# Changing a nanobody against a STAS/SEC14 domain protein

The target is a STAS/SEC14 domain-containing protein from Cytophagales: MTEFEVLADTPKYSIKLNPEVPCLMIKWRGDMESESYRQALNDTIVWMKERQISKIINDDRKIKKGLAPKDQKWAMGDWLERALEAGYQSMAIIEERDFFKRFPATQLSAMTRMHFQGLVKIEYFSTVKAAEEWIKVA

The starting binder is a nanobody, numbered sequentially along its chain: DVQLQASGGGSVQAGGSLRLSCVASQNISSFSFSGWYRQVPGSQRERVALIRDDNALYAGSVEGRFTISRDNAKNSIYLQMNNLKPEDSAVYYCRAASRSSYWGQGTQVTVSS

This is the structural model for those sequences.
């Protein structure tokens, strides 16, 4: 089993590098606060630039509530612009199957909105394996 | 290096239209995205519109009034600005970006009441 390089490790999230794709792998350890969310996404800009990474796997399975509207606006504005400059192209999102049953469509994430607008490729999965297989060719 | 030349600014009355053009010295299809930004003195430069392939993202204050487009054959990026308002007055900058950004030198838009 290959251990992936750990690029960030905080109480709220981790970021690892999967060199075989290559991609960043973000894993959330619980609900996102504005500060932790923005910090994690700012970290992805650093690593996408430094390691020439364009792809992200985002593991949301431990998240139980949606983002604040202010953070969604920030992600679709400031973060997205910097991410596109850094080479961002696609994201695989790993969520529990019934996440949207608990959080109606009015709580759509900024990432879902980016996909709807056609600027990046985003797909949803229930397993890490499926996400890894898709992101290789996305 | 990439050179971007912005043009098409000017003075118009509120409700009028302008079309900004930005010509790149290199193939714009090689960039991750292009866009238009604006800045008034004393404020931060703000995003107006981005385009990647044929998909666009607009600032809420201009949605429905402005249209960004590109012409790869002419290495050009355009911003069609309709129903202009005094608060649209600014210097407008075009941008082309991939792993780094290139900016035009700006074109002034002034909208009078």
């Amino acid at each position: 089993m290959t251990e992936f390089e750990v690029l960030a490790d905080t109480p709220k999230y981790s970021i690892k590098l999967n060199p075989e794709v290559p991609c960043l792998m973000i894993k959330w350890r619980g609900d996102m606060e504005s500060e932790s969310y923005r910090q994690a996404l700012n970290d992805t800009i650093v690593w996408m630039k430094e390691r020439q990474i364009s792809k992200i796997i985002n593991d949301d399975r431990k998240i139980k509530k949606g983002l604040a509207p202010k953070d969604q606006k920030w992600a679709m504005g400031d973060w997205l612009e910097r991410a596109l400059e850094a080479g961002y192209q696609s994201m695989a999102i790993i969520e529990e199957r019934d996440f949207f049953k608990r959080f109606p469509a009015t709580q759509l994430s900024a990432m879902t909105r980016m996909h709807f607008q056609g600027l990046v490729k985003i797909e949803y999965f229930s397993t890490v394996k499926a996400a890894e297989e898709w992101i290789k060719v996305a | 290096d990439v050179q971007l030349q912005a043009s098409g600014g000017g003075s118009v009355q509120a409700g009028g239209s302008l079309r900004l053009s930005c010509v790149a010295s290199q193939n714009i299809s090689s960039f991750s995205f292009s866009g238009w930004y604006r800045q008034v003195p004393g404020s931060q430069r703000e995003r107006v519109a981005l385009i990647r392939d044929d998909n666009a993202l607009y600032a809420g204050s201009v949605e429905g009034r402005f249209t960004i487009s590109r012409d790869n054959a002419k290495n050009s990026i355009y911003l069609q600005m309709n129903n202009l308002k005094p608060e649209d007055s600014a210097v407008y900058y075009c941008r082309a970006a991939s792993r780094s950004s290139y900016w035009g030198q700006g074109t002034q838009v002034t909208v009078s009441s």

All structures and binding outcomes here are computed predictions, and none comes from an experiment.

## Trial 1: F33Y+R95W

The binder's F33, in CDR1, rests against the target's L84 and E85, while R95, in CDR3, forms salt bridges with the target's helical E81 and E85. With F33Y+R95W, predicted affinity falls, and the starting design remains the incumbent. The variant cannot be placed reliably. Losing the charge that pairs with two glutamates is a plausible cause, though the added hydroxyl at 33 may contribute.

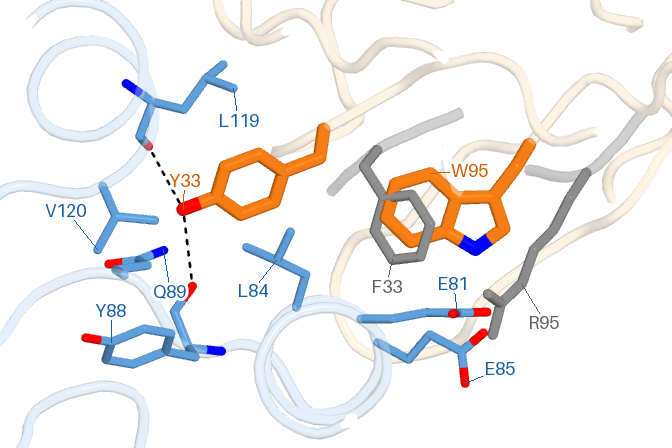
F33Y+R95W near target E81, L84 and E85, with old side chains gray, new ones orange and target residues blue. Each close-up shows one of several predicted models, with close polar atoms joined by dashes; the text goes by what most predictions agree on, which may be fewer bonds.

## Trial 2: A97H

A97, in CDR3, only grazes the target's E85. The modelled interaction of the A97H variant gains strength, making it the incumbent. Histidine lies against E85 and hydrogen-bonds to its backbone, and binder L50 now meets target L119. These gains apparently outweigh two lost hydrogen bonds, from binder R99 to the target's A86 backbone and from binder S101 to E85.

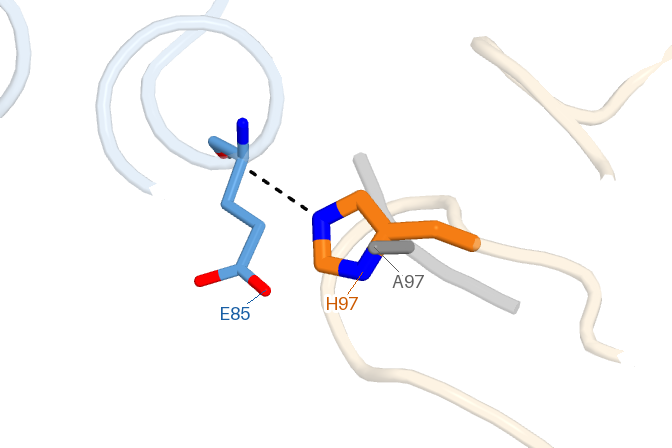
A97H beside target E85.

## Trial 3: R52K+Y58L

In CDR2, R52 hydrogen-bonds to the backbone of target loop residues Y88 and L119, and Y58 brushes the target's H115. The binder carrying R52K+Y58L is predicted to underperform the incumbent and is set aside. K52 lies against L119 without either hydrogen bond, and L58 makes no lasting contact. Lysine keeps the charge, so the missing feature may be arginine's broad guanidinium group, which can bridge two backbone sites.

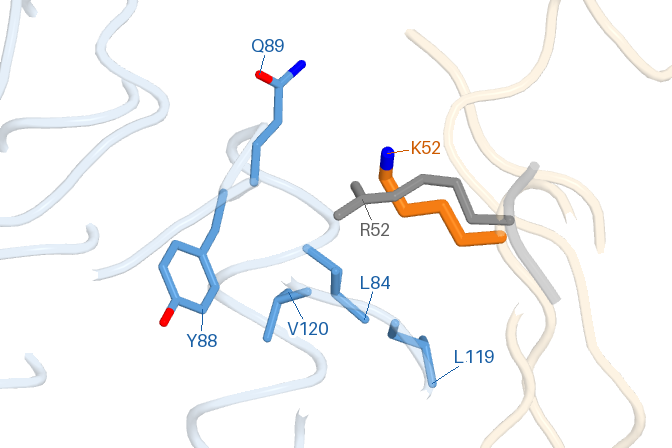
R52K with target L84, Y88, Q89, L119 and V120.

## Trial 4: N55R+A56T

Both CDR2 residues meet the target's G118, N55 by packing and A56 through a hydrogen bond between backbones. Versus the incumbent, N55R+A56T is expected to bind better, and both changes are kept. R55 hydrogen-bonds to the G118 backbone and stretches across target G118, L119 and K121, while T56 only skims the loop. The wider coverage may compensate for the lost bond at 56 and the like charge of K121.

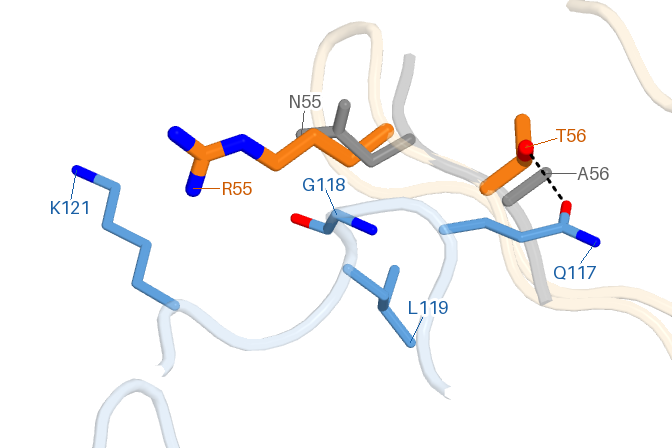
N55R+A56T with target Q117, G118, L119 and K121.

## Trial 5: R55E+R95Y

The binder's R55 lies along the target from G118 to K121, and R95 pairs with target E81 and E85. Under R55E+R95Y, computed affinity falls steeply, so the incumbent stays. No dependable binding arrangement emerges. Glutamate might seem a natural partner for K121, but it cannot donate a hydrogen bond to a backbone carbonyl, and tyrosine cannot form salt bridges. Either loss could be responsible.

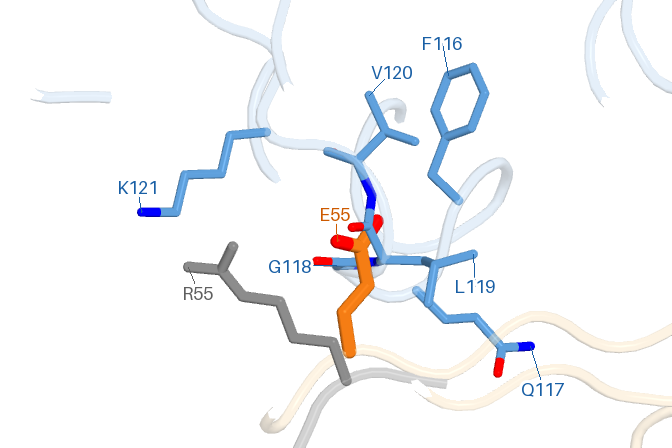
R55E, laid onto the earlier design's pose, with target F116 through K121.

## Trial 6: L50F+L57Y

These two CDR2 leucines both press against the target's L119. The predicted interaction of the L50F+L57Y variant loses much of the incumbent's strength, and the changes are dropped. Its position on the target is uncertain. Leucine against leucine makes a compact hydrophobic contact, which one or both aromatic rings probably crowd.

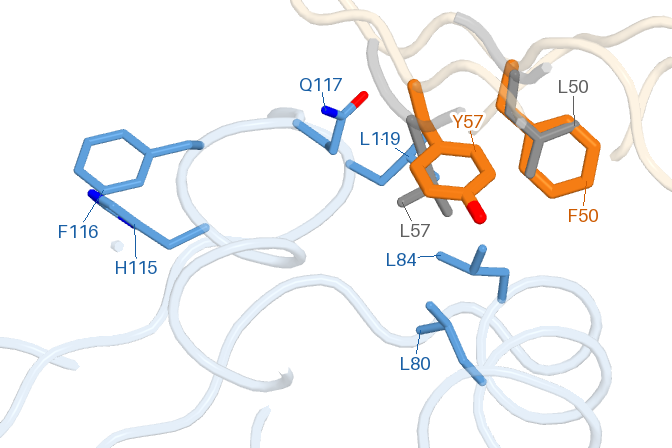
L50F+L57Y with target L80, L84, H115, F116, Q117 and L119.

## Trial 7: R52P+Y58Q

The binder's R52 bonds to the backbone of target Y88 and L119 and packs against L119, while Y58 grazes target Q117. Carrying R52P+Y58Q, the binder is predicted to underperform the incumbent by a wide margin and is discarded. It finds no settled position. Proline offers no hydrogen-bond donor and may distort CDR2, making it the likelier cause, though the two changes are not separated.

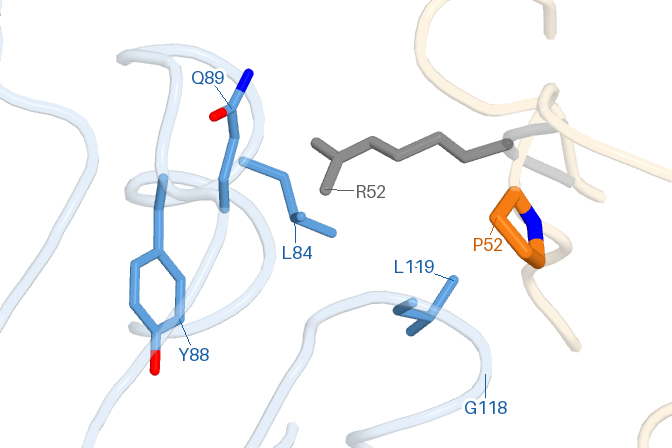
R52P with target L84, Y88, Q89, G118 and L119.

## Trial 8: R55N+T56S

The binder's R55 spans target G118, L119 and K121, and T56 lightly touches Q117 through L119. Against the incumbent, R55N+T56S is modelled to bind worse and is not kept. N55 still bonds to the G118 backbone but packs only against Q117 and G118, and S56 remains peripheral. Shorter reach at 55 may cost more than is gained by removing the positive charge near K121.

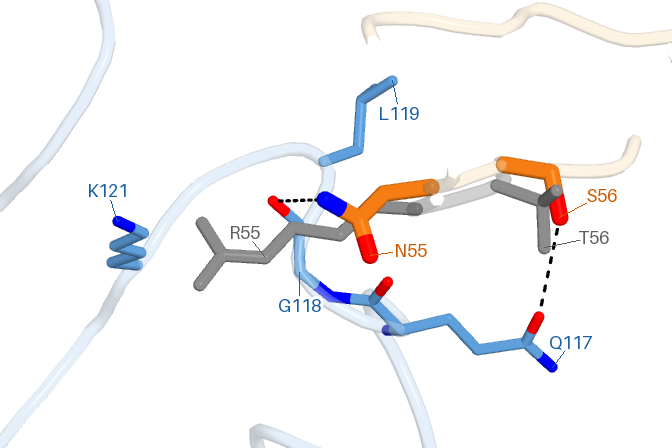
R55N+T56S with target Q117, G118, L119 and K121.

## Trial 9: F33D+Y58S

The binder's F33 covers the target's L84, while Y58 has only a glancing contact with target Q117. With F33D+Y58S, predicted affinity drops sharply, leaving the incumbent in place. The modelled complex is unreliable. Aspartate puts a negative charge against a leucine and near the acidic E85, a likely mismatch, although a contribution from Y58S cannot be excluded.

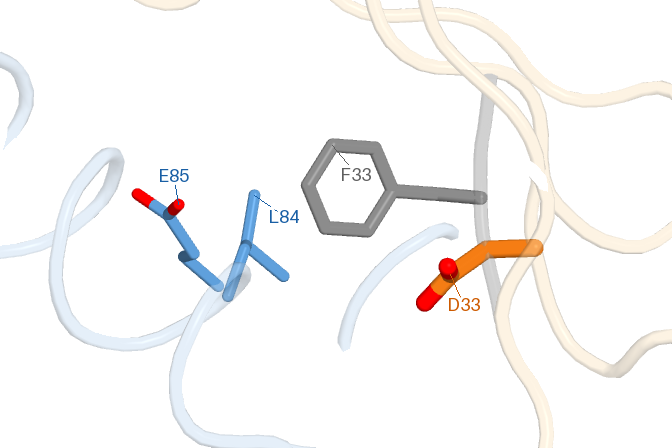
F33D with target L84 and E85.

## Trial 10: I51L+R95H

I51, in CDR2, scarcely reaches the target's L119, whereas R95 holds the salt bridges to target E81 and E85. The computed interaction of the I51L+R95H variant is far weaker than the incumbent's, and neither change is retained. Its placement is unresolved. Histidine is short and mostly neutral, so it probably cannot serve both glutamates, but I51L may also matter.

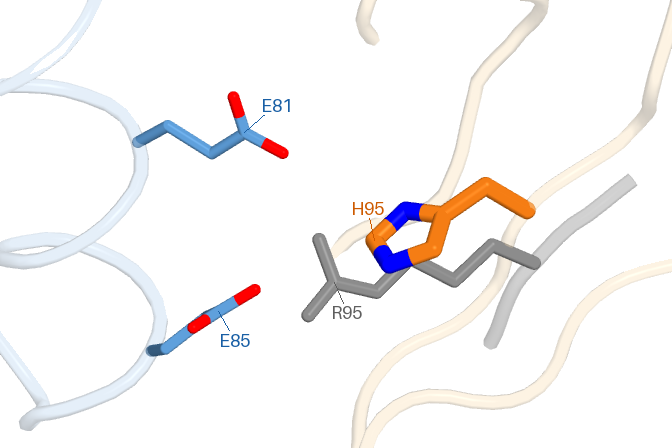
R95H with target E81 and E85.

## Trial 11: S32D+S98Q

In the incumbent, neither S32 in CDR1 nor S98 in CDR3 keeps a stable contact with the target. The binder carrying S32D+S98Q is predicted to outperform the incumbent and replaces it. D32 hydrogen-bonds to the target's loop residue Q89, whose amide suits a carboxylate, while Q98 makes no persistent contact. The new bond is the visible explanation, though an indirect effect of Q98 remains possible.

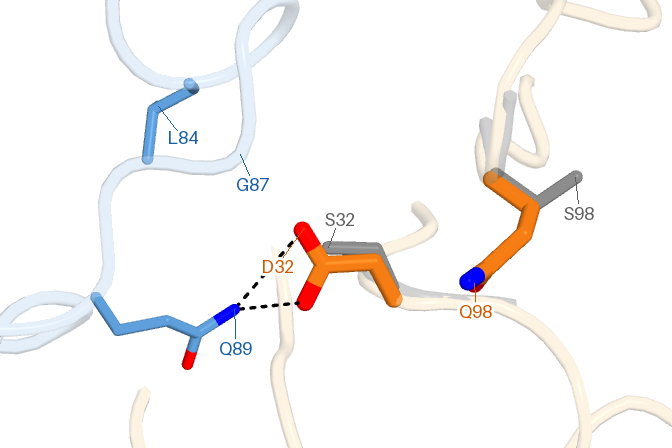
S32D+S98Q with target L84, G87 and Q89.

## Trial 12: R52G

The binder's R52 bonds to the backbone of target Y88 and L119 and lies against Q89 and L119. Versus the incumbent, R52G is expected to bind far worse and is rejected. No trustworthy complex results. This single change shows that the position matters in its own right, probably because arginine ties two target loops to the binder, as neither glycine, proline nor lysine appears to do.

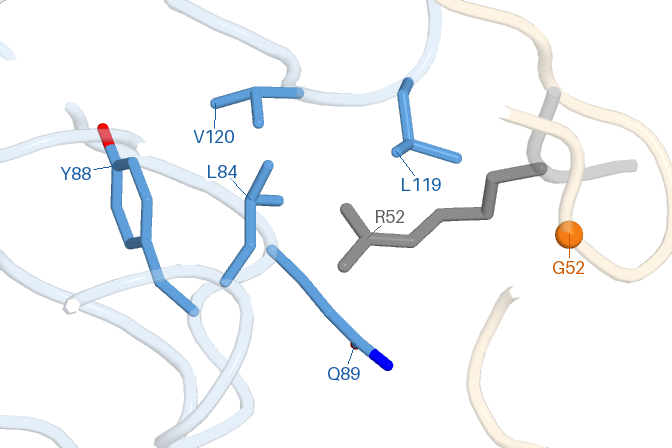
R52G with target L84, Y88, Q89, L119 and V120.

## Trial 13: F33R

The ring of binder F33 sits against the target's L84. Through F33R alone, modelled affinity falls a long way, and the incumbent stands. The variant has no well-defined binding mode. Despite the nearby E85, this spot seems to call for a nonpolar surface, in keeping with the outcomes of the tyrosine and aspartate variants.

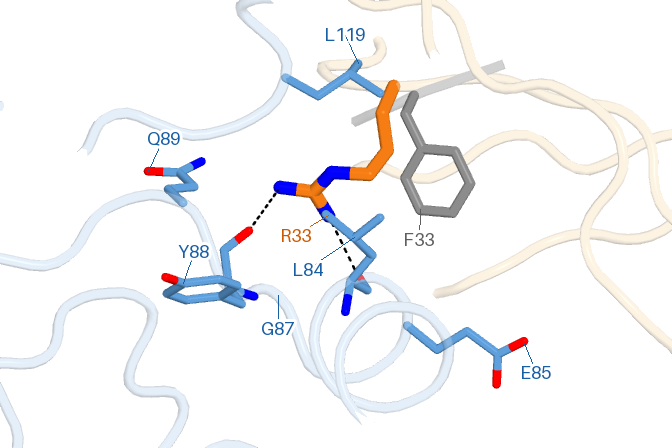
F33R with target L84, E85, G87, Y88, Q89 and L119.

## Trial 14: D32E+I51L

The binder's D32 hydrogen-bonds to target Q89, and I51 brushes target L119. The predicted interaction of the D32E+I51L variant loses considerable strength against the incumbent, and the pair is dropped. E32 gives up Q89 and merely skims target L84 and G87, L51 stays marginal, and binder F33 gains contact with E85. Glutamate may be too long for the Q89 bond. That hardly explains so large a loss, however, and I51L, also present in trial 10, could be unsettling CDR2.

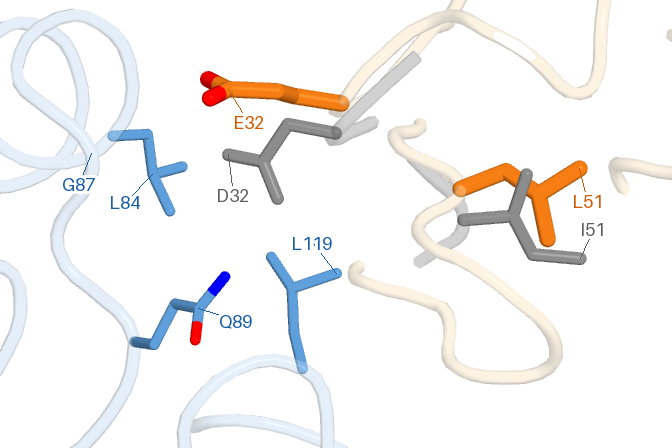
D32E+I51L with target L84, G87, Q89 and L119.

## Trial 15: R55N

The binder's R55 now bonds to the backbone of both target G118 and V120, and packs along G118, L119 and K121. Carrying R55N alone, the binder is predicted to underperform the incumbent, so arginine stays. Asparagine retains only the contacts with G118. This isolates position 55 and supports the inference that arginine's reach contributes to the gain in trial 4.

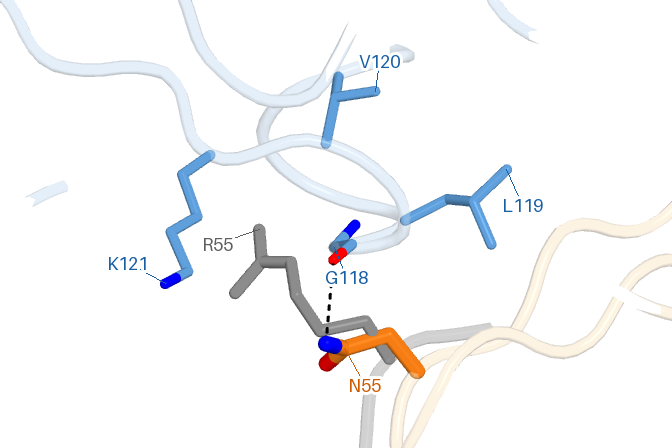
R55N with target G118, L119, V120 and K121.

## The resulting design: S32D+N55R+A56T+A97H+S98Q

The best design overall is the incumbent from trial 11. It is predicted to bind far better than the starting nanobody, with a confidently modelled interface.

Its sequence is: DVQLQASGGGSVQAGGSLRLSCVASQNISSFDFSGWYRQVPGSQRERVALIRDDRTLYAGSVEGRFTISRDNAKNSIYLQMNNLKPEDSAVYYCRAHQRSSYWGQGTQVTVSS

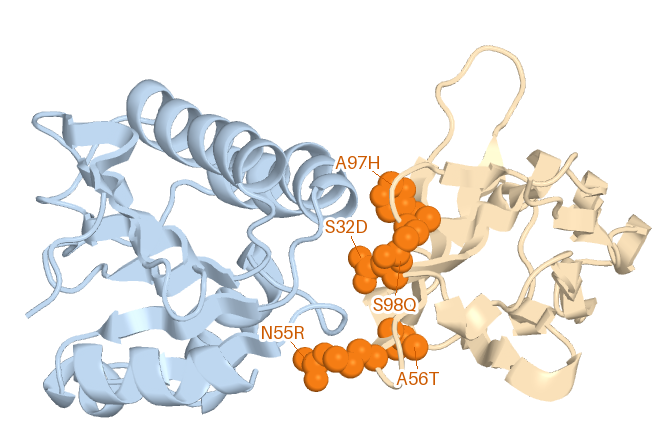
The whole final complex, with the target pale blue, the binder pale orange and side chains that differ from the start as orange spheres.

## What this target wants from a binder

On the target's acidic helix, the predictions favor arginine at binder position 95 to pair with E81 and E85, histidine at 97 against E85, and phenylalanine at 33 over L84. Framework residues Y37 and R47, never varied, add a hydrogen bond and a salt bridge to E81, and R47 also bonds to the target's M76 backbone.

On the target's loops, they favor long hydrogen-bond donors that reach exposed backbone: binder R52 for Y88 and L119, and R55 for G118 and V120. Leucines at 50 and 57 suit the target's L119, and a short aspartate at 32 suits Q89.

The predictions argue against charge at binder position 33 and against shorter side chains at 52 or 55. They also disfavor neutral replacements at 95, aromatic rings at 50 and 57, glutamate at 32 and leucine at 51, though each of these is seen only alongside another change.